User: The target is a DUF2188 domain-containing protein from Solirubrobacterales, possibly just one domain of it, and the binder is an antibody Fv.

Target: MSAREAKMGQPMYDVIFIDSQGDETPLAQHVSDRDDAAAVAKHEAAERGVGRMVLPGSSKLPNCVCVVPVVSEAA

Starting binder: VH: QVQLVQSGAEVKKPGASVKVSCKAFGYTFTGYSIHWVRQAPGQGLEWVGWISFNNGETSYAQKFQGRVTMTRDTSISTAYMELSRLRSDDTAVYYCARVDLSSSPEFQSWGQGTMVTVSS VL: DIQMTQSPSSVSASVGDRVTIACQASQYVYSFLNWYQQRPGKAPQLLIYKASNLQSGVPSRFSGSGSGTDFTLTINSLQPEDFATYYCQQGLMYPSTFGGGTKLEIK

Structure prediction before any mutation:
């Protein structure tokens, strides 16, 4: 399996802000590197004065920044 | 090595539609998206939108919403961009560019461009 | 939308010179900043991705730096083939947006 083909099965990430009413605002879209997505989330949480959301698998909370996996579909 | 080949130049009148094709060669046709970027004569680059080649999902820049439709035909490895209700400020070279779905939008491979001229 | 501002809009330089091109984003884009070269009549070509990573096949005289909102493309020891237009582009959010371009001309 080529390196390109192996990458096609790996998730991308969105970073979102969830306000006090639960409304979501996208902050980064289709970020391929998990550490890059985490860095965006850390910075955005700090700028907004809210708790930083952790990586995928955590519960979404109001007033948080969340990293959400986006999985590529094969045709 | 991926190569993108686009359809030929088009001359259209205001109010018409144009459909530009972008055929991919290189034997790796899963897990990527095709982005469309245009460039008016003597001007910079403007992103139009993208289509996932695998599942057909699209996203369009706000200024093109309602006028652009992106489609693909997986059997011939071809993506299409159709722009309707053309006006003179749609005159531009339209490029397709490939992005692997596991990558941020870094436009590594570009088609040769398709000139669309809209004149009365 | 994230607006990208390039400066200067054009620059005249001689072969062998060092040239620096600036790009500013209207919002923090981290390192999601790419650079492209476009020769007259040709499609753009990727030079630098994620602010500082050199694309395969691009000469080492090209380099990129910066993060956040301020980014720089540097060309050391200009060659005749480097006279082209250069664009920055942010890849953080859709719509992806480009700078207005910097035309590099022979002096």
């Amino acid at each position: 399996m080529s390196a390109r083909e192996a990458k096609m099965g790996q998730p991308m990430y969105d970073v979102i802000f969830i306000d006090s009413q639960g409304d979501e605002t996208p902050l980064a879209q289709h970020v391929s590197d998990r550490d890059d997505a985490a860095a965006v989330a850390k910075h955005e949480a700090a700028e907004r004065g809210v708790g930083r959301m952790v990586l995928p698998g955590s519960s979404k909370l109001p007033n948080c920044v969340c990293v959400v996996p986006v999985v590529s579909e094969a045709a | 090595q991926v190569q993108l080949v686009q359809s030929g130049a088009e001359v259209k009148k205001p109010g018409a539609s144009v459909k530009v094709s972008c055929k991919a060669f290189g034997y790796t046709f899963t897990g990527y998206s095709i982005h469309w970027v245009r460039q008016a004569p003597g001007q910079g680059l403007e992103w139009v939108g993208w289509i996932s080649f695998n599942n057909g999902e699209t996203s369009y820049a706000q200024k093109f919403q309602g006028r652009v439709t992106m489609t693909r035909d997986t059997s011939i490895s071809t993506a299409y961009m159709e722009l309707s209700r053309l006006r003179s400020d749609d005159t531009a070279v339209y490029y397709c560019a490939r992005v692997d779905l596991s990558s941020s939008p870094e436009f590594q491979s570009w088609g040769q461009g398709t000139m669309v001229t809209v004149s009365s | 939308d994230i607006q990208m501002t390039q400066s200067p809009s054009s620059v005249s330089a001689s072969v062998g010179d060092r040239v620096t091109i600036a790009c500013q984003a209207s919002q923090y884009v981290y390192s999601f900043l790419n650079w492209y070269q476009q020769r007259p009549g040709k499609a753009p070509q990727l030079l630098i991705y994620k602010a500082s990573n050199l694309q395969s096949g691009v000469p080492s005289r090209f380099s990129g730096s910066g993060s956040g909102t301020d980014f720089t493309l540097t060309i050391n020891s200009l060659q005749p083939e480097d006279f082209a237009t250069y664009y920055c582009q942010q890849g953080l959010m859709y719509p992806s947006t480009f700078g207005g371009g910097t035309k590099l001309e022979i002096k």

Where do they meet?

Advisor: The site centres on target P26 to V31, a strand running into a loop, and a helical face carrying target D36, V40, H43 and E44. The light chain covers much of this, while the heavy chain reaches target H30, K7, M12 and S72. All structures and binding outcomes here are computed predictions, not measurements. Numbering is sequential along each chain, and each round is compared with the template, the best design so far.

User: Rate heavy D100→N with light Y30→N as a change to binding.

Advisor: Harmful, most likely. Light Y30 lies against target V40 and H43 and hydrogen-bonds to H43 and E44, while heavy D100 has no steady contact. The variant has no reliable pose. Losing the ring may explain that, but the mutations aren't separated.

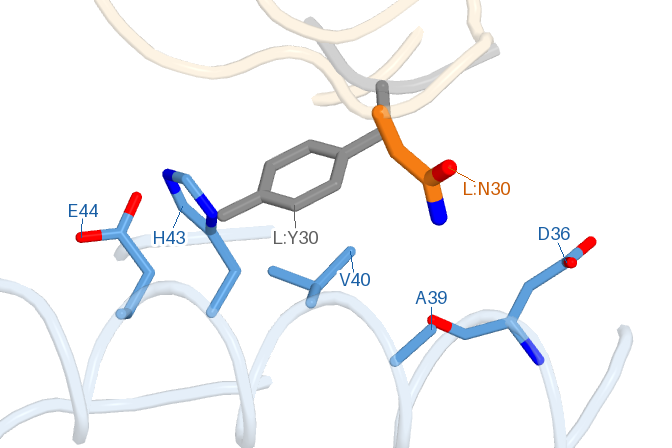
Light Y30→N, old side chain gray and new orange, with target V40, H43 and E44 in blue. Each close-up shows one of several predicted models, with close polar atoms joined by dashes; only those that persist from model to model count as bonds in the text.

User: Is light L92→W with light Y94→A likely to hurt the interaction?

Advisor: Yes, it likely hurts. Light L92 rests on target A28, light Y94 on Q29 and H30, and both backbones bond to target Q29. Added bulk or the missing ring could explain why no clear pose emerges.

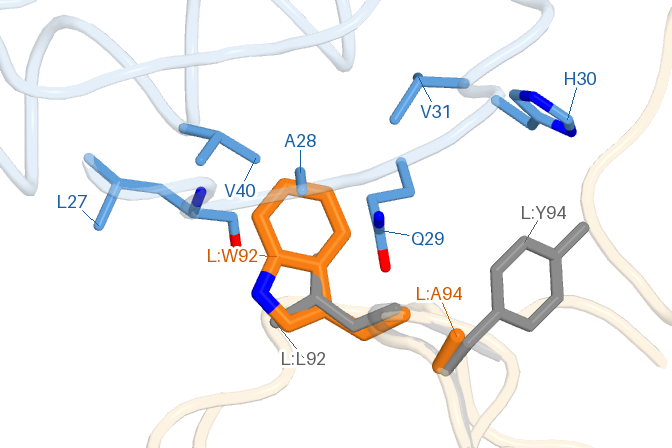
Light L92→W and Y94→A overlaid on the template pose, near target A28, Q29 and H30.

User: Does heavy N54→Y improve or worsen binding?

Advisor: Neither; it is predicted to be neutral. A glancing contact with target E73 becomes one with A74, so the ring apparently adds little.

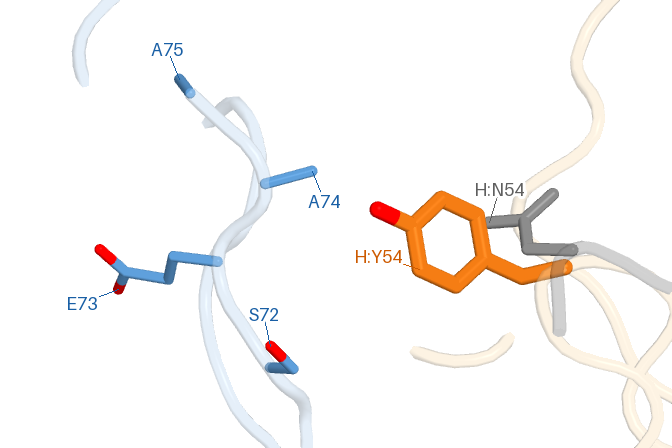
Heavy N54→Y near target E73 and A74.

User: Rate heavy S104→T with light Y30→R.

Advisor: Probably harmful. Heavy S104 only brushes target H30 to S32, so suspicion for the uncertain pose falls on light Y30. Flexible arginine may replace its ring poorly, even with acidic target E44 nearby.

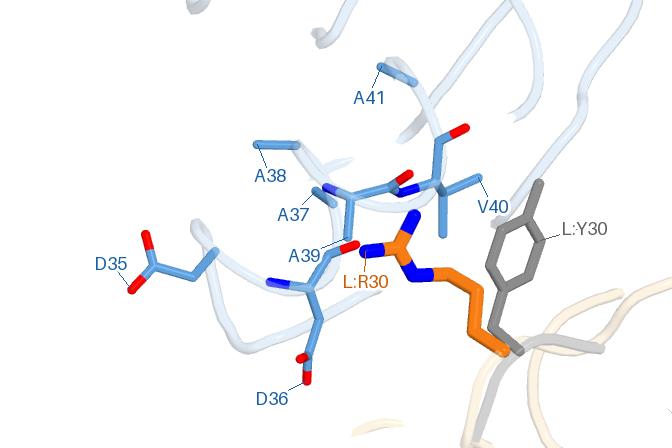
Light Y30→R overlaid on the template pose, near target D36 and V40.

User: Would light Y30→E alone hurt?

Advisor: Yes, weaker binding is predicted. No dependable pose forms, and this round isolates the position. Glutamate presumably covers target V40 poorly and may repel E44.

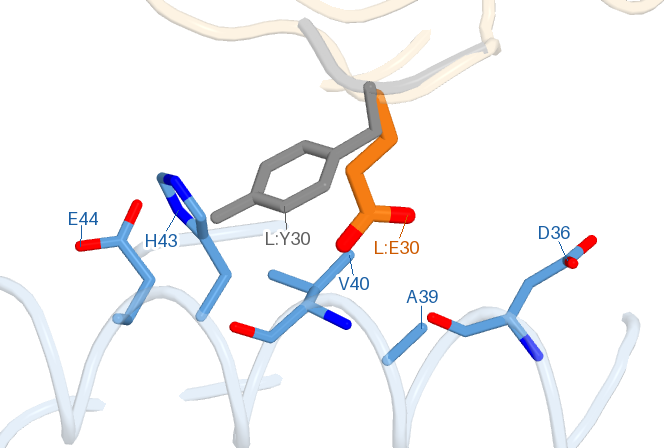
Light Y30→E overlaid on the template pose, near target V40, H43 and E44.

User: Is binding better or worse with heavy T30→W and heavy W50→H?

Advisor: Worse, by prediction. Heavy T30 has no lasting contact, whereas heavy W50 leans on target H30. The variant can't be placed confidently, perhaps because histidine offers less packing surface.

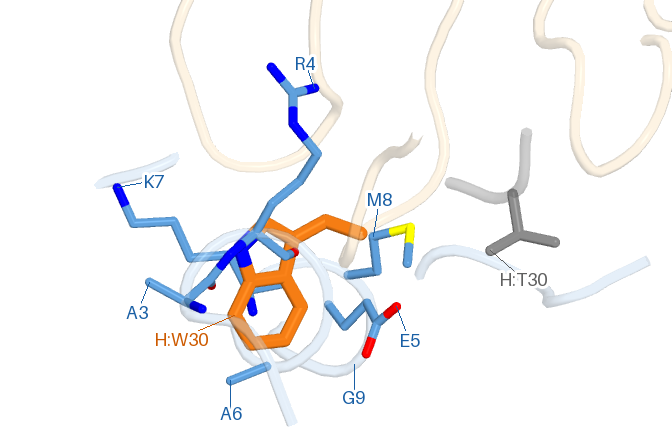
Heavy T30→W overlaid on the template pose, near target A3 to G9.

User: How do heavy L101→Y and light L92→G rate?

Advisor: Most likely harmful. Heavy L101 sits against target M12 and S72, and light L92 against target A28. The new pose is unresolved. Tyrosine may crowd its neighbours, or glycine may loosen the backbone that pairs with target Q29.

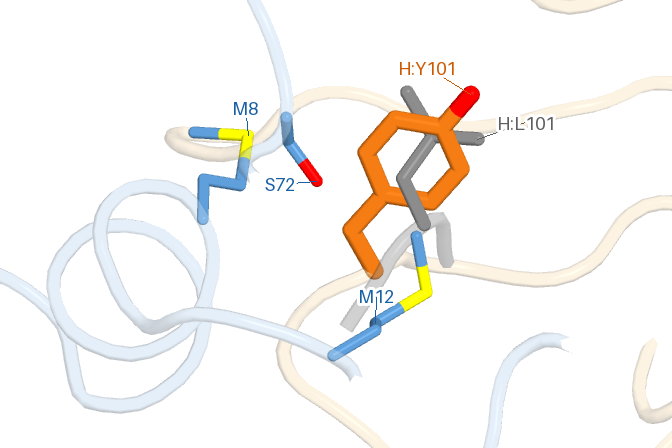
Heavy L101→Y overlaid on the template pose, near target M8, M12 and S72.

User: Is heavy N55→R with heavy S104→N likely to hurt?

Advisor: No, the interaction probably stays the same. Heavy N55 grazes target E73; arginine packs against V71 and E73 and bonds to E73 through its backbone. Heavy S52 and N54 also gain bonds to target E73, while heavy position 104 still just skims the surface. The extra contacts don't explain the unchanged result.

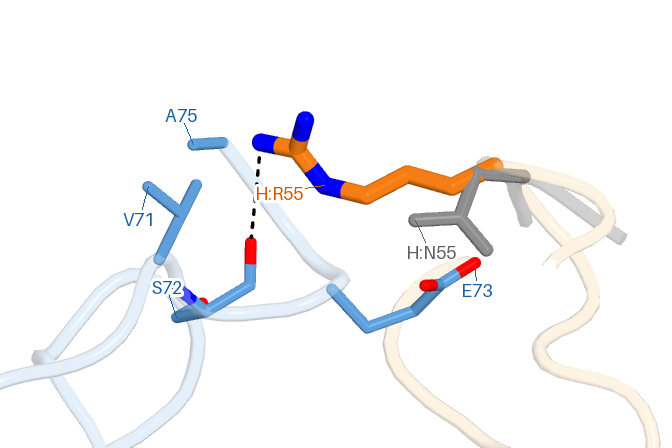
Heavy N55→R near target V71 and E73.

User: Does light F32→L improve or worsen binding?

Advisor: It is predicted to worsen it. Light F32 covers target V31 and V40, and leucine yields no convincing pose. Hydrophobicity alone seems insufficient without the broad, flat ring.

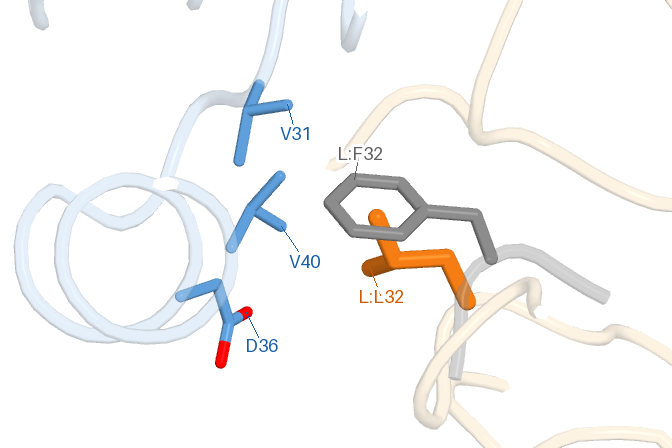
Light F32→L near target V31, D36 and V40.

User: Rate heavy T30→W with heavy W50→L.

Advisor: Harmful, most likely. The pose is again uncertain, consistent with target H30 favoring a large aromatic partner. However, both heavy W50 replacements so far come with heavy T30→W, which could itself be responsible.

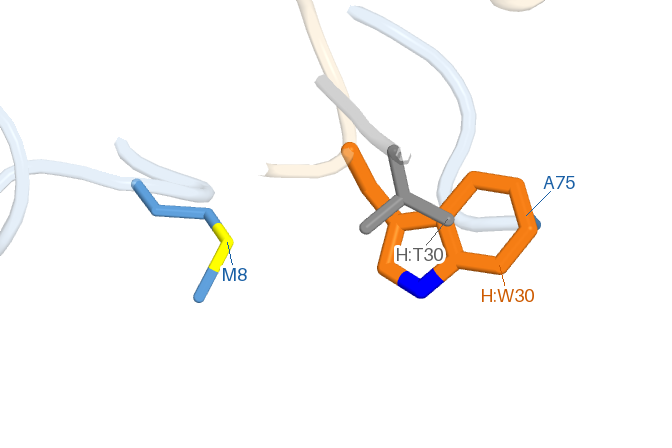
Heavy T30→W near target M8 and A75.

User: Is heavy P105→Q likely to hurt?

Advisor: No, it is predicted to help greatly, and it becomes the template. Proline has no steady contact and glutamine only grazes target Q29, but heavy S104 gains a hydrogen bond to target S32 and light Y30 gains packing against target E44. The benefit looks indirect: removing proline's backbone constraint may let CDR-H3 settle better.

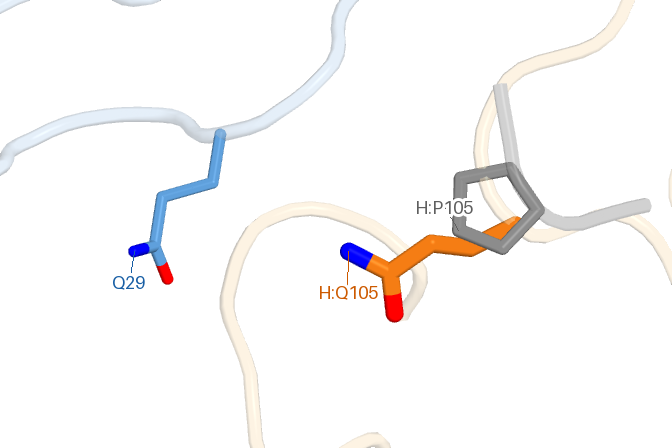
Heavy P105→Q near target Q29.

User: Do heavy Q105→N and light L92→T improve or worsen binding?

Advisor: They improve predicted binding, and both carry forward. The shorter asparagine hydrogen-bonds to the backbone of target Q29 and H30, while threonine keeps leucine's contacts with target A28 and Q29. Heavy S103 gains bonds to target S32, D33 and D36, as heavy S104 loses its bonds to target S32 and light Y30 its bond to target H43. A better CDR-H3 fit is plausible, though neither mutation is isolated.

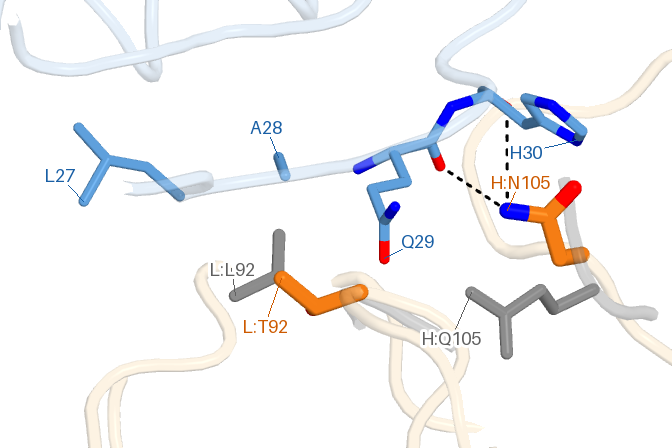
Light L92→T and heavy Q105→N near target A28, Q29 and H30.

User: Rate heavy S52→L with light Y28→T.

Advisor: Beneficial, most likely, and both join the template. Heavy position 52 trades a bond to the target S72 backbone for faint contact with M12, H30 and S72. Light position 28 stops packing against target H43 and merely brushes E44. The pose shifts, and heavy S102 takes over from heavy S103 in bonding to the target S32 backbone. The mutated residues' own contacts don't explain the gain; the shift might.

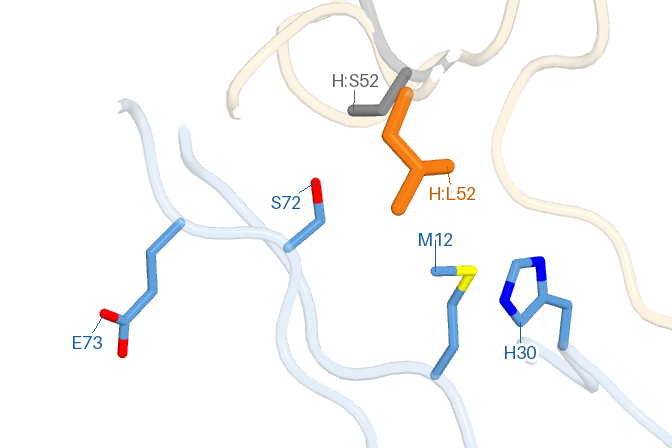
Heavy S52→L near target M12, H30 and S72.

User: Would heavy N54→Y with heavy S102→G hurt?

Advisor: Yes, it likely hurts badly. In this template, heavy N54 rests on target A74 and pairs backbones with A75, as heavy S102 does with target S32. The variant lacks a trustworthy pose. Glycine may slacken CDR-H3, and the tyrosine, neutral earlier, may no longer fit.

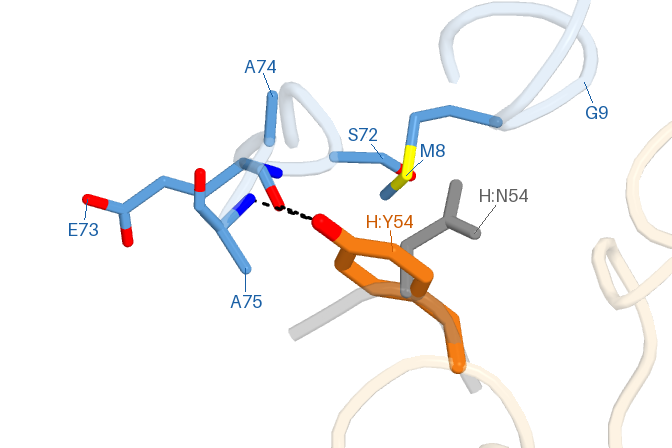
Heavy N54→Y near target E73, A74 and A75.

User: Is binding better or worse with heavy Y27→N and light G91→S?

Advisor: Far worse, by prediction. Heavy position 27 still has no steady contact, and light position 91 still grazes target Q29. Yet the pose moves: heavy N55 gains packing against target E73, but heavy S102 and S103 lose bonds to target S32, D33 and D36. Either mutation might disturb the support for the binding loops.

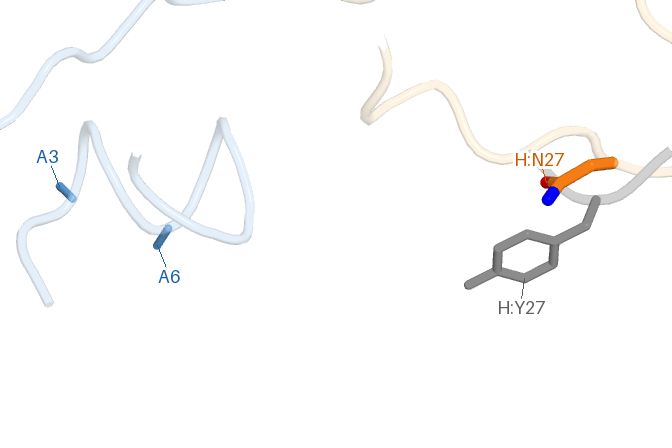
Heavy Y27→N near target A3 and A6.

User: Rate light Y30→T with light G91→S.

Advisor: Very harmful, most likely. No settled pose emerges. Threonine probably cannot span target V40, H43 and E44 as tyrosine does, and serine may crowd the space near target Q29.

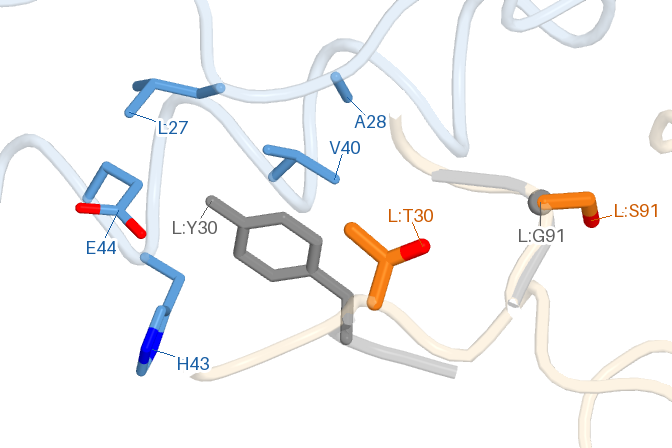
Light Y30→T and G91→S overlaid on the template pose, near target A28, V40, H43 and E44.

User: Is heavy W50→S with light G91→Q likely to hurt?

Advisor: Yes, a large loss is predicted. The pair removes the ring against target H30 and adds bulk near target Q29, and either could explain the lack of a reliable pose. Every round replacing light G91 fares far worse, though none changes it alone.

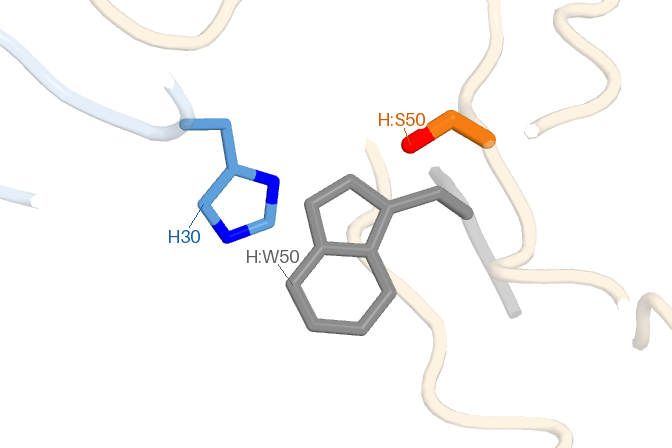
Heavy W50→S near target H30.

User: Which design is best overall, and what does this target want?

Advisor: The best carries heavy S52→L and P105→N with light Y28→T and L92→T. It has a confidently modelled interface and is predicted to bind far better than the start.

Its sequence: VH: QVQLVQSGAEVKKPGASVKVSCKAFGYTFTGYSIHWVRQAPGQGLEWVGWILFNNGETSYAQKFQGRVTMTRDTSISTAYMELSRLRSDDTAVYYCARVDLSSSNEFQSWGQGTMVTVSS VL: DIQMTQSPSSVSASVGDRVTIACQASQTVYSFLNWYQQRPGKAPQLLIYKASNLQSGVPSRFSGSGSGTDFTLTINSLQPEDFATYYCQQGTMYPSTFGGGTKLEIK

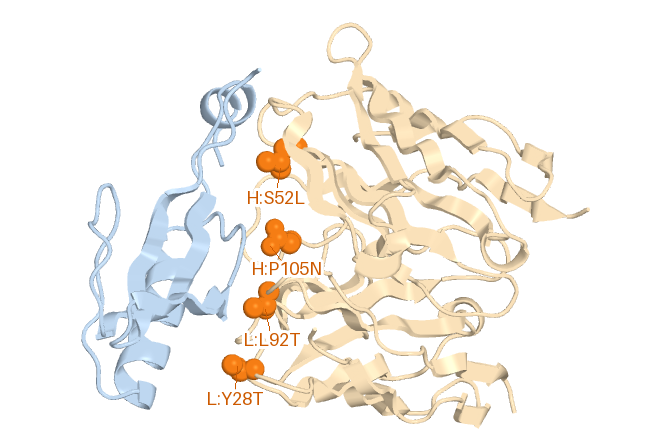
The final complex, target pale blue and binder pale orange, with side chains that differ from the start as orange spheres.

The predictions favor aromatic rings in two places: light Y30 and F32 around target V40, and light Y94 and heavy W50 against target H30. Single mutations support the first pair; evidence for the second comes from combined changes. Light K50 supplies a positive charge opposite target D36, and light M93 hydrophobic packing against target P26 and L27.

Along the target's loop, they favor small polar residues. Heavy N105 bonds to the backbone of target Q29 and H30, heavy S102 and S103 engage target S32, D33 and D36, and light T92 pairs backbones with target Q29. At the edges, heavy F29 packs against the target's N-terminal residues and heavy N54 meets its C-terminus.

They argue against proline at heavy 105, against removing the central rings and, less certainly, against replacing light G91 or putting glycine at heavy 102 or light 92. Extra contacts around target E73 bring no evident predicted gain.